# Reading a nanobody interface on ATP synthase subunit delta

Our target is ATP synthase subunit delta from a Bacteroidota bacterium: MNESKISVRYAKAIFAYALEKNILEDVKKDFSLIFDVCQKEKDFNTLLESPIVKTSKKQKVVQLIFKEKISSGTLSFLMLVFSNKREIFLSNIARNFLKIYREHKGIKKIFFTSSCEISNDLRQNIQKVIQKEFSDKFEITEQVDENLIGGFVLRIDDHQYDASVLNKLDKIKKELKSLSLEKK

Our starting nanobody is: QVQLQESGGGLVQPGGSLRLSCSASGSDGKIIVMGWYRQALGKQRELVANIFYFGYAFYIDSVKGRFTISRDNAKNMVYLQMNSLKPEDTAVYFCNAILFIGPFSPEFYEYWGQGTQVTVSS

Here is the predicted structure of the unmutated complex.
Amino acid sequence: MNESKISVRYAKAIFAYALEKNILEDVKKDFSLIFDVCQKEKDFNTLLESPIVKTSKKQKVVQLIFKEKISSGTLSFLMLVFSNKREIFLSNIARNFLKIYREHKGIKKIFFTSSCEISNDLRQNIQKVIQKEFSDKFEITEQVDENLIGGFVLRIDDHQYDASVLNKLDKIKKELKSLSLEKK
Amino acid sequence: QVQLQESGGGLVQPGGSLRLSCSASGSDGKIIVMGWYRQALGKQRELVANIFYFGYAFYIDSVKGRFTISRDNAKNMVYLQMNSLKPEDTAVYFCNAILFIGPFSPEFYEYWGQGTQVTVSS
Repeated sequence: MNESKISVRYAKAIFAYALEKNILEDVKKDFSLIFDVCQKEKDFNTLLESPIVKTSKKQKVVQLIFKEKISSGTLSFLMLVFSNKREIFLSNIARNFLKIYREHKGIKKIFFTSSCEISNDLRQNIQKVIQKEFSDKFEITEQVDENLIGGFVLRIDDHQYDASVLNKLDKIKKELKSLSLEKK
Repeated sequence: QVQLQESGGGLVQPGGSLRLSCSASGSDGKIIVMGWYRQALGKQRELVANIFYFGYAFYIDSVKGRFTISRDNAKNMVYLQMNSLKPEDTAVYFCNAILFIGPFSPEFYEYWGQGTQVTVSS
């Protein structure tokens, strides 16, 4: 397995864990610090790359440097990386985590399903309503399901979202439904 | 072999300010992290703030916005500017340093100062 695949696999694993435990922002802050240390402290990289320093000693040093500064979940993940002899990828793991984080926060996919194709005017109103509740850029995927009995279905991508995102989605759904009723 | 000497503690009224200093001497390597812990009477020692050699500073939530940590790498000095002091900031403040010695056989060592008393009382 090449270096990029290993680093991506570890980054995805900790990202999924952070989402599941609802600690994404804490873990993101932790990996920002870890990445900065990897990039800016040459002596830390000397430790990581050393073939003569035992894994247990590398782990003790990481605990010394990062204890009380990062969450226990992130620290446990670091211990696992060392146990698996993957510490030379730590900088790349952190880089990939932060990339996945930015993609998760930057673009949200929204599926709009209707029984028939919608007019350009209605499409623009739908985009305006969605943009009102979200400052982020969205990708709206329009779908037609002729089996749909009236109305529409609005769905965000399969990824888990915090309560704030779900509340904004509910507000958008209510406003779109009201808009459709008002345009009779 | 590294010796940490704190200074700047004292008695101050609530809302007042103090500036702590810590000098490190006898270093055979690079001090990658310097900072401050505190221990109130009857409590465990807790991190207050620390700062990496490259300038990243960390603060616990209770002191954010009130305390500022800085370091002078050329002099191996760390400073803690404490503003808007509260009675709960009363503690012995300990300087802490993490030393790297390498590169042939990398070693990390933790050192502590003797502590300086900070008392916030009217």

The site is mostly helical. It mixes hydrophobic target residues, such as Leu33, Val37, Leu64 and Ile65, with charged ones, such as Glu41, Asp43, Lys57 and Lys69. We number each chain sequentially, without an antibody numbering scheme, and every change is made in the binder. All structures and binding effects here are computed, and none has been tested in the lab.

## 1. Asn50 and Tyr56

We begin in CDR2 with Asn50 to Gln and Tyr56 to Asn, and the predicted effect is strongly negative. Asn50 had rested against the target's Lys69, and Tyr56 against its Leu33. This candidate has no reliable bound structure, so we cannot trace the damage.

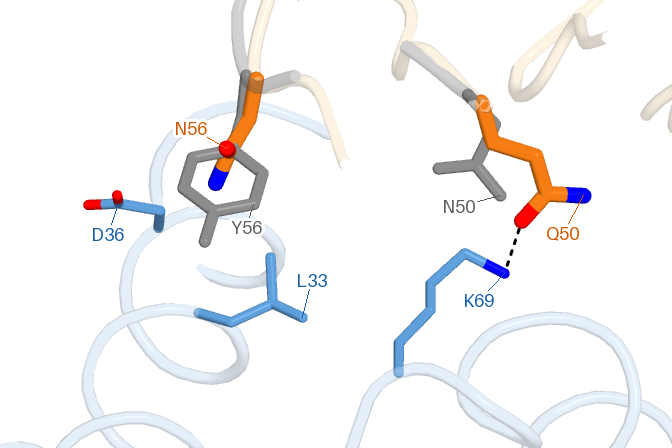
Asn50 to Gln and Tyr56 to Asn near target Leu33, Asp36 and Lys69, with old side chains gray, new ones orange and target residues blue. Throughout, dashed lines are the polar contacts of just the one model drawn; the text counts only contacts that most of the models share.

## 2. Phe54 and Phe108

Next come Phe54 to Ile in CDR2 and Phe108 to Ile in CDR3, with a negative predicted effect. Position 54 loses the target's Asp36 and Val37, along with a backbone hydrogen bond to Glu41. Position 108 keeps Val61 but trades Leu47 and Ile65 for Leu64. The smaller side chains probably cover less surface, though either could be responsible.

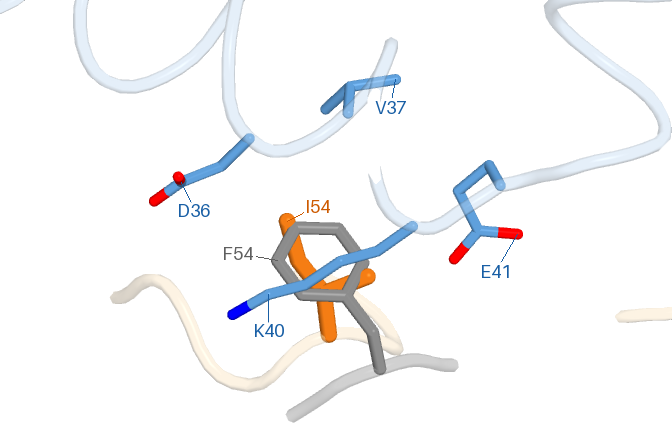
Phe54 to Ile beside target Asp36, Val37, Lys40 and Glu41.

## 3. Phe58

For Phe58 to Ile, in CDR2, the predicted effect is positive. The ring lay against the target's Glu68 and Lys69. Isoleucine keeps Lys69 and reaches Leu33 and Phe66, plausibly better partners for a hydrocarbon side chain. The binder also shifts, letting its framework Tyr37 hydrogen-bond to the backbone of target Leu64. This candidate becomes the running best.

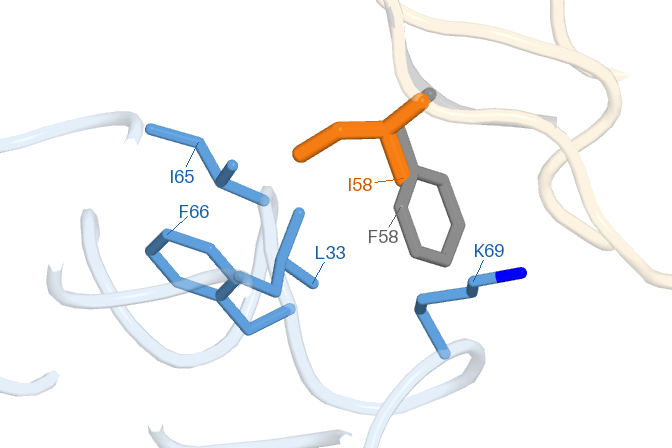
Phe58 to Ile near target Leu33, Ile65, Phe66 and Lys69, with the old binder laid onto the new pose.

## 4. Asn50 and Phe108

Pairing Asn50 to Tyr with Phe108 to Met has a strongly negative predicted effect. In the running best, Asn50 only grazes the target's Leu64 and Ile65, while Phe108 leans on Lys57. Tyrosine may be too bulky here, but without a dependable pose that remains a guess.

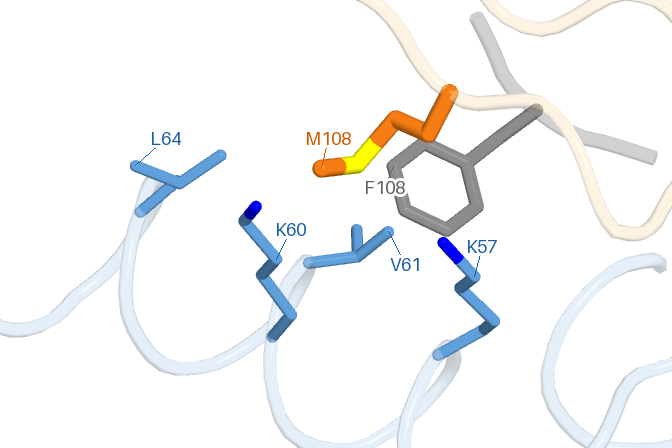
Phe108 to Met near target Lys57, Lys60, Val61 and Leu64.

## 5. Ile32 and Phe52

Now we take Ile32 to Leu in CDR1 and Phe52 to Tyr in CDR2. The predicted effect is negative, and large. Ile32 touched the target's Asp43, and Phe52 nestled among Val37, Glu41, Phe44 and Ile65. A hydroxyl could be awkward in that largely greasy spot, but the model finds no convincing placement to inspect.

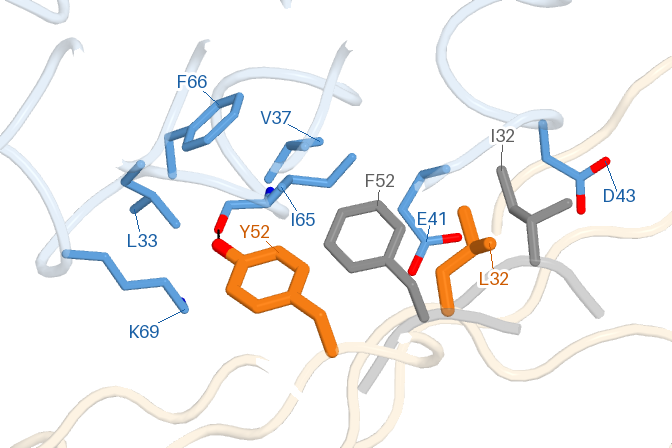
Ile32 to Leu and Phe52 to Tyr near target Val37, Glu41, Asp43 and Ile65.

## 6. Ile32 and Pro106

Ile32 to Tyr, together with Pro106 to Trp in CDR3, gives a sharply negative predicted effect. Tyr32 adds a hydrogen bond to the backbone of target Phe44, and Trp106 exchanges Ile52 for Thr46, Leu47 and Lys57. Yet the binder moves, and its Tyr37 lets go of Leu64. New local contacts apparently do not make up for the altered fit.

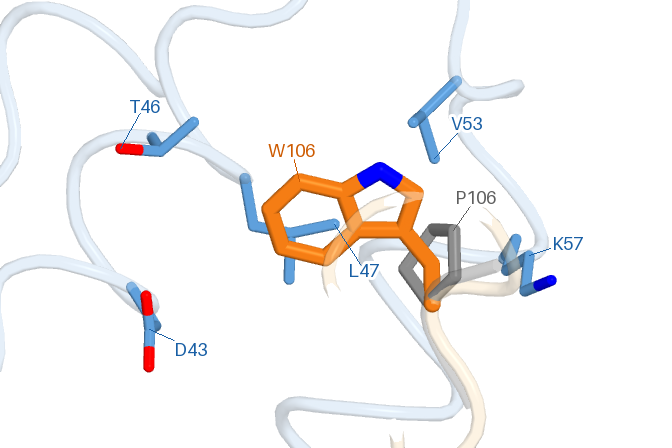
Pro106 to Trp near target Thr46, Leu47, Val53 and Lys57, with the old binder laid onto the new pose.

## 7. Ile58 and Glu107

The predicted effect of Ile58 to Val with Glu107 to Ala, in CDR3, is strongly negative. Valine shortens the side chain that reached the target's Leu33 and Phe66, and alanine cannot keep the salt bridge to Lys57. Either loss might matter, and no trustworthy pose emerges.

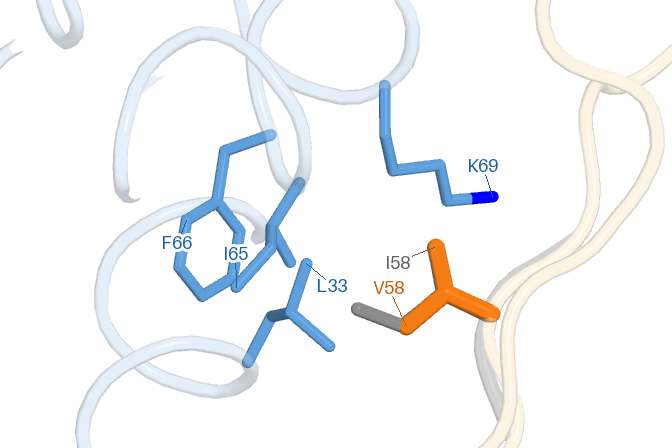
Ile58 to Val, laid onto the earlier pose, near target Leu33, Ile65, Phe66 and Lys69.

## 8. Ile32

On its own, Ile32 to Met has an essentially neutral predicted effect. Both side chains touch the target's Asp43, so methionine seems tolerated without adding much. The running best keeps isoleucine.

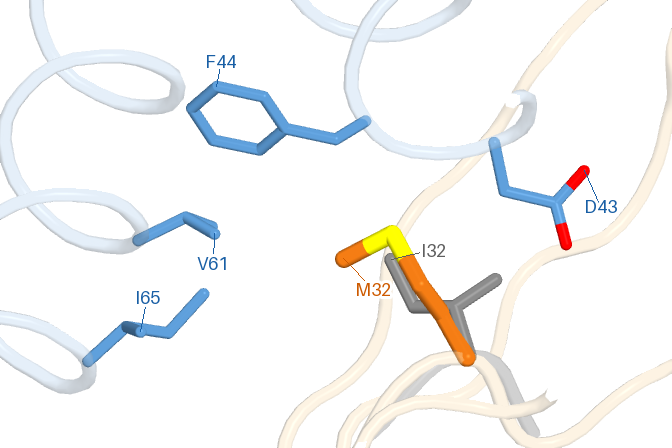
Ile32 to Met near target Asp43, Phe44, Val61 and Ile65.

## 9. Lys30 and Tyr56

With Lys30 to Arg in CDR1 and Tyr56 to Thr, the predicted effect is positive. Arginine preserves the salt bridge to target Asp43, although it approaches the like-charged Lys42. Tyr56 had spread across Leu33, Asp36, Val37, Lys40 and Glu41. Threonine concentrates on Glu41, keeping a backbone hydrogen bond and adding another, as suits a small hydroxyl side chain facing an acid. We cannot divide the credit, and both changes go forward.

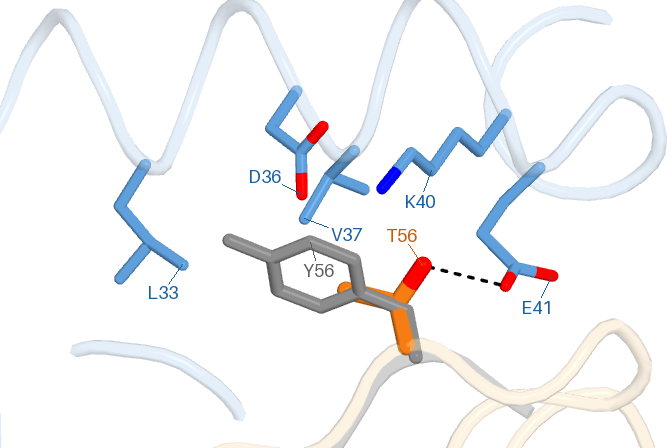
Tyr56 to Thr near target Leu33, Asp36, Val37, Lys40 and Glu41.

## 10. Ile32 and Phe54

Combining Ile32 to Met with Phe54 to Arg leaves the predicted effect about neutral. Met32 again meets the target's Asp43. Arg54 loses Lys42 and forms no salt bridge, but retains the backbone hydrogen bond to Glu41, which may matter more than the ring. Neither change is kept.

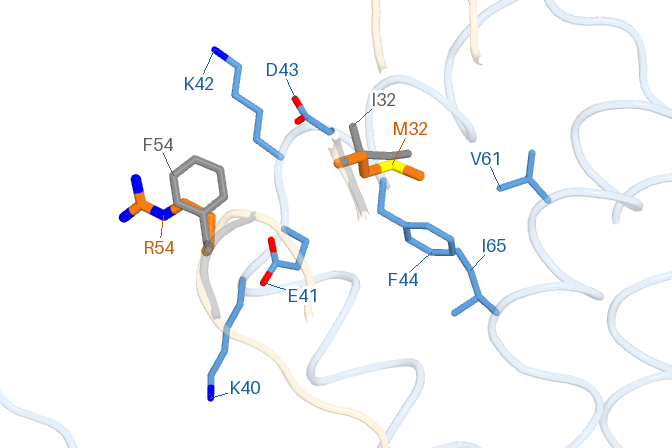
Ile32 to Met and Phe54 to Arg near target Glu41, Lys42, Asp43 and Phe44.

## 11. Asn50 and Glu110

Here we make Asn50 to Phe and, in CDR3, Glu110 to Lys. The predicted effect is heavily negative. Phe50 touches the target's Lys69, while position 110 stays against Leu64. The pose shifts, breaking hydrogen bonds from binder Tyr37 to Leu64 and from binder Leu47 to Glu68. Added bulk or the reversed charge could be the cause.

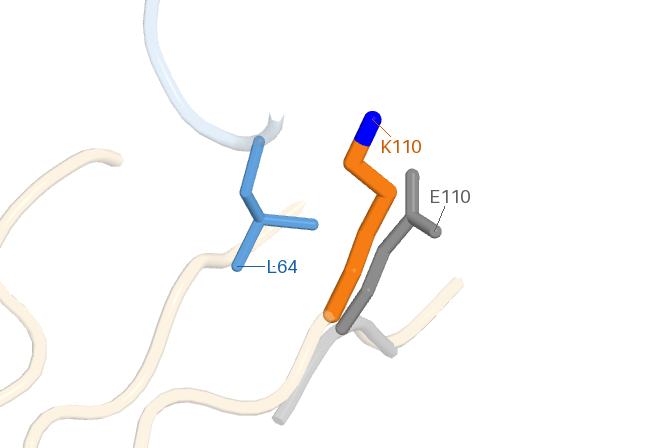
Glu110 to Lys beside target Leu64, with the old binder laid onto the new pose.

## 12. Phe52 and Ile58

Phe52 to Leu plus Ile58 to Asn yields a strongly negative predicted effect. We remove the ring that met the target's Val37, Phe44 and Ile65, and put a polar group where isoleucine met Leu33 and Phe66. Weaker hydrophobic packing is a reasonable inference, though the resulting placement is too uncertain to read.

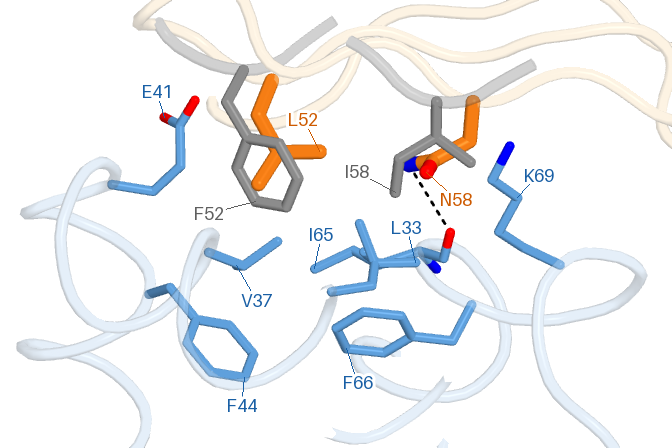
Phe52 to Leu and Ile58 to Asn near target Leu33, Val37, Phe44, Ile65 and Phe66.

## 13. Glu110

Shortening Glu110 to Asp has little predicted effect. Contact with the target's Leu64 gives way to a salt bridge with Lys60, apparently an even trade. Glutamate stays.

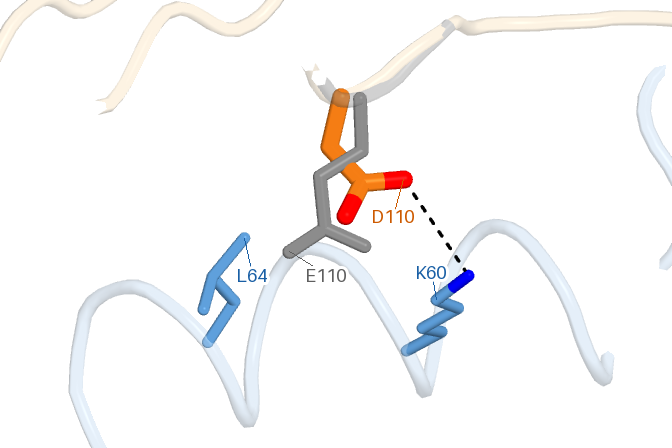
Glu110 to Asp near target Lys60 and Leu64.

## 14. Ile32 and Phe100

For Ile32 to Met with Phe100 to Met, in CDR3, the predicted effect is positive. Met32 now reaches the target's Phe44 as well as Asp43, and position 100 moves from Thr46 and Leu47 to Asp43 and Thr46. Binder Asn50 gains a hydrogen bond to the backbone of Ile65, while binder Glu107 loses its salt bridge to Lys57. Since Met32 alone was neutral earlier, the gain may come from Met100 or from two flexible side chains settling together. Both join the running best.

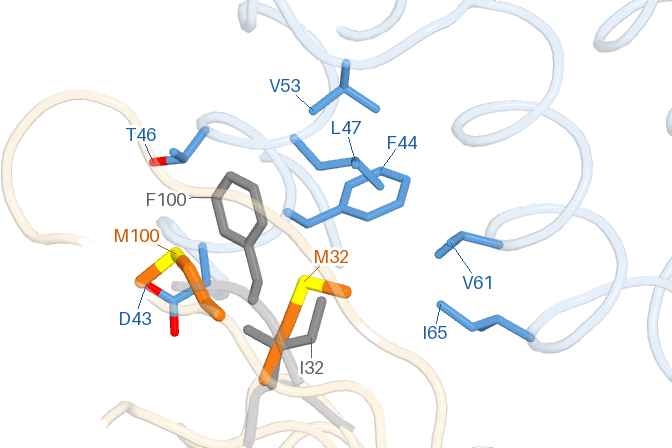
Ile32 to Met and Phe100 to Met near target Asp43, Phe44, Thr46 and Leu47.

## 15. Phe52

Phe52 to Tyr, this time alone, has a large negative predicted effect. Tyrosine hydrogen-bonds to the backbone of target Ile65 but gives up packing against Phe44 and Ile65. The binder shifts, and its Tyr37 leaves Leu64. Accommodating a single hydroxyl seems to upset the wider interface.

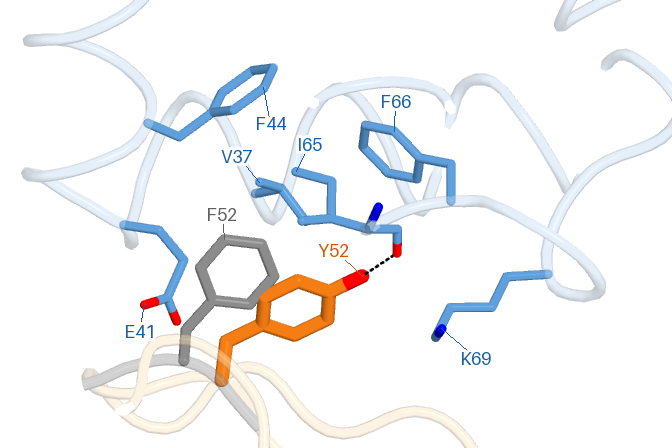
Phe52 to Tyr near target Val37, Glu41, Phe44 and Ile65.

## 16. Arg30 and Gly55

When we change Arg30 to Ala and, in CDR2, Gly55 to Leu, the predicted effect is strongly negative. Alanine forfeits the salt bridge to target Asp43, and Leu55 loses glycine's backbone hydrogen bond to Glu41. The loop may need glycine's conformational freedom, but the two changes are not separated.

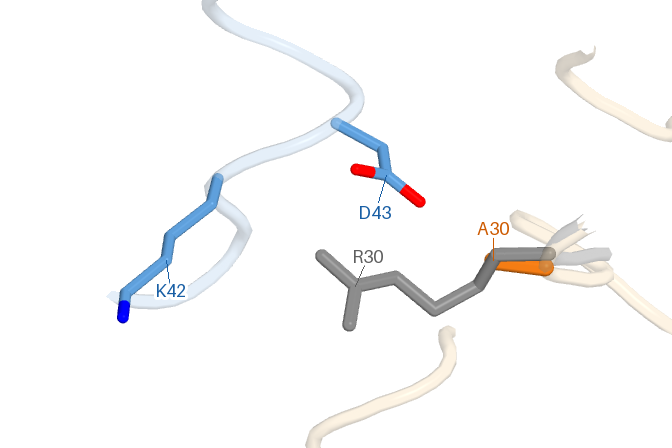
Arg30 to Ala near target Lys42 and Asp43.

## What this target wants

The best design overall is candidate 14: QVQLQESGGGLVQPGGSLRLSCSASGSDGRIMVMGWYRQALGKQRELVANIFYFGTAIYIDSVKGRFTISRDNAKNMVYLQMNSLKPEDTAVYFCNAILMIGPFSPEFYEYWGQGTQVTVSS

It carries Arg30, Met32, Thr56, Ile58 and Met100. Its modeled interface is confident, and it is predicted to bind far better than the start.

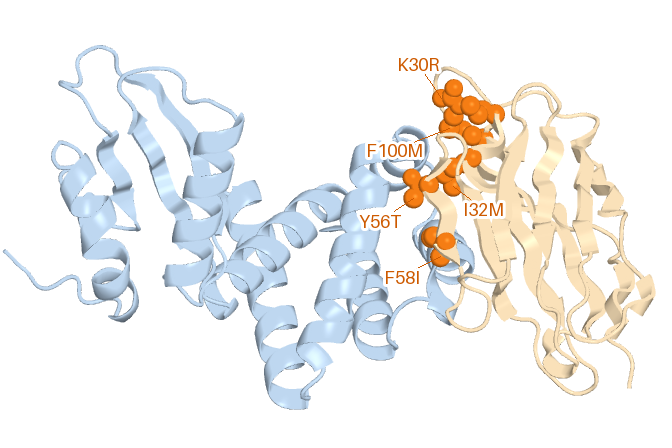
The final complex, with the target pale blue, the binder pale orange and side chains that differ from the start as orange spheres.

The predictions favor a hydrophobic center in CDR2: Phe52 against the target's Val37, Phe44 and Ile65, and Ile58 against Leu33 and Phe66. These two preferences have the clearest support, because single changes test them.

Around that center, they favor hydrogen bonds from binder positions 54, Gly55 and Thr56 to target Glu41, and a positive side chain at 30 facing Asp43. The flexible pair Met32 and Met100 fits beside Asp43, while binder Phe108 covers Thr46, Leu47 and Val53. The framework contributes too, with Tyr37 holding target Leu64 and binder Leu47 holding Glu68. Position 110 accepts either acidic residue.

The predictions argue against a hydroxyl on the ring at 52. They also caution against enlarging Asn50, shrinking Ile58 or replacing Phe108, although those changes appear only in pairs. Above all, they favor judging a new contact by what happens to the rest of the interface.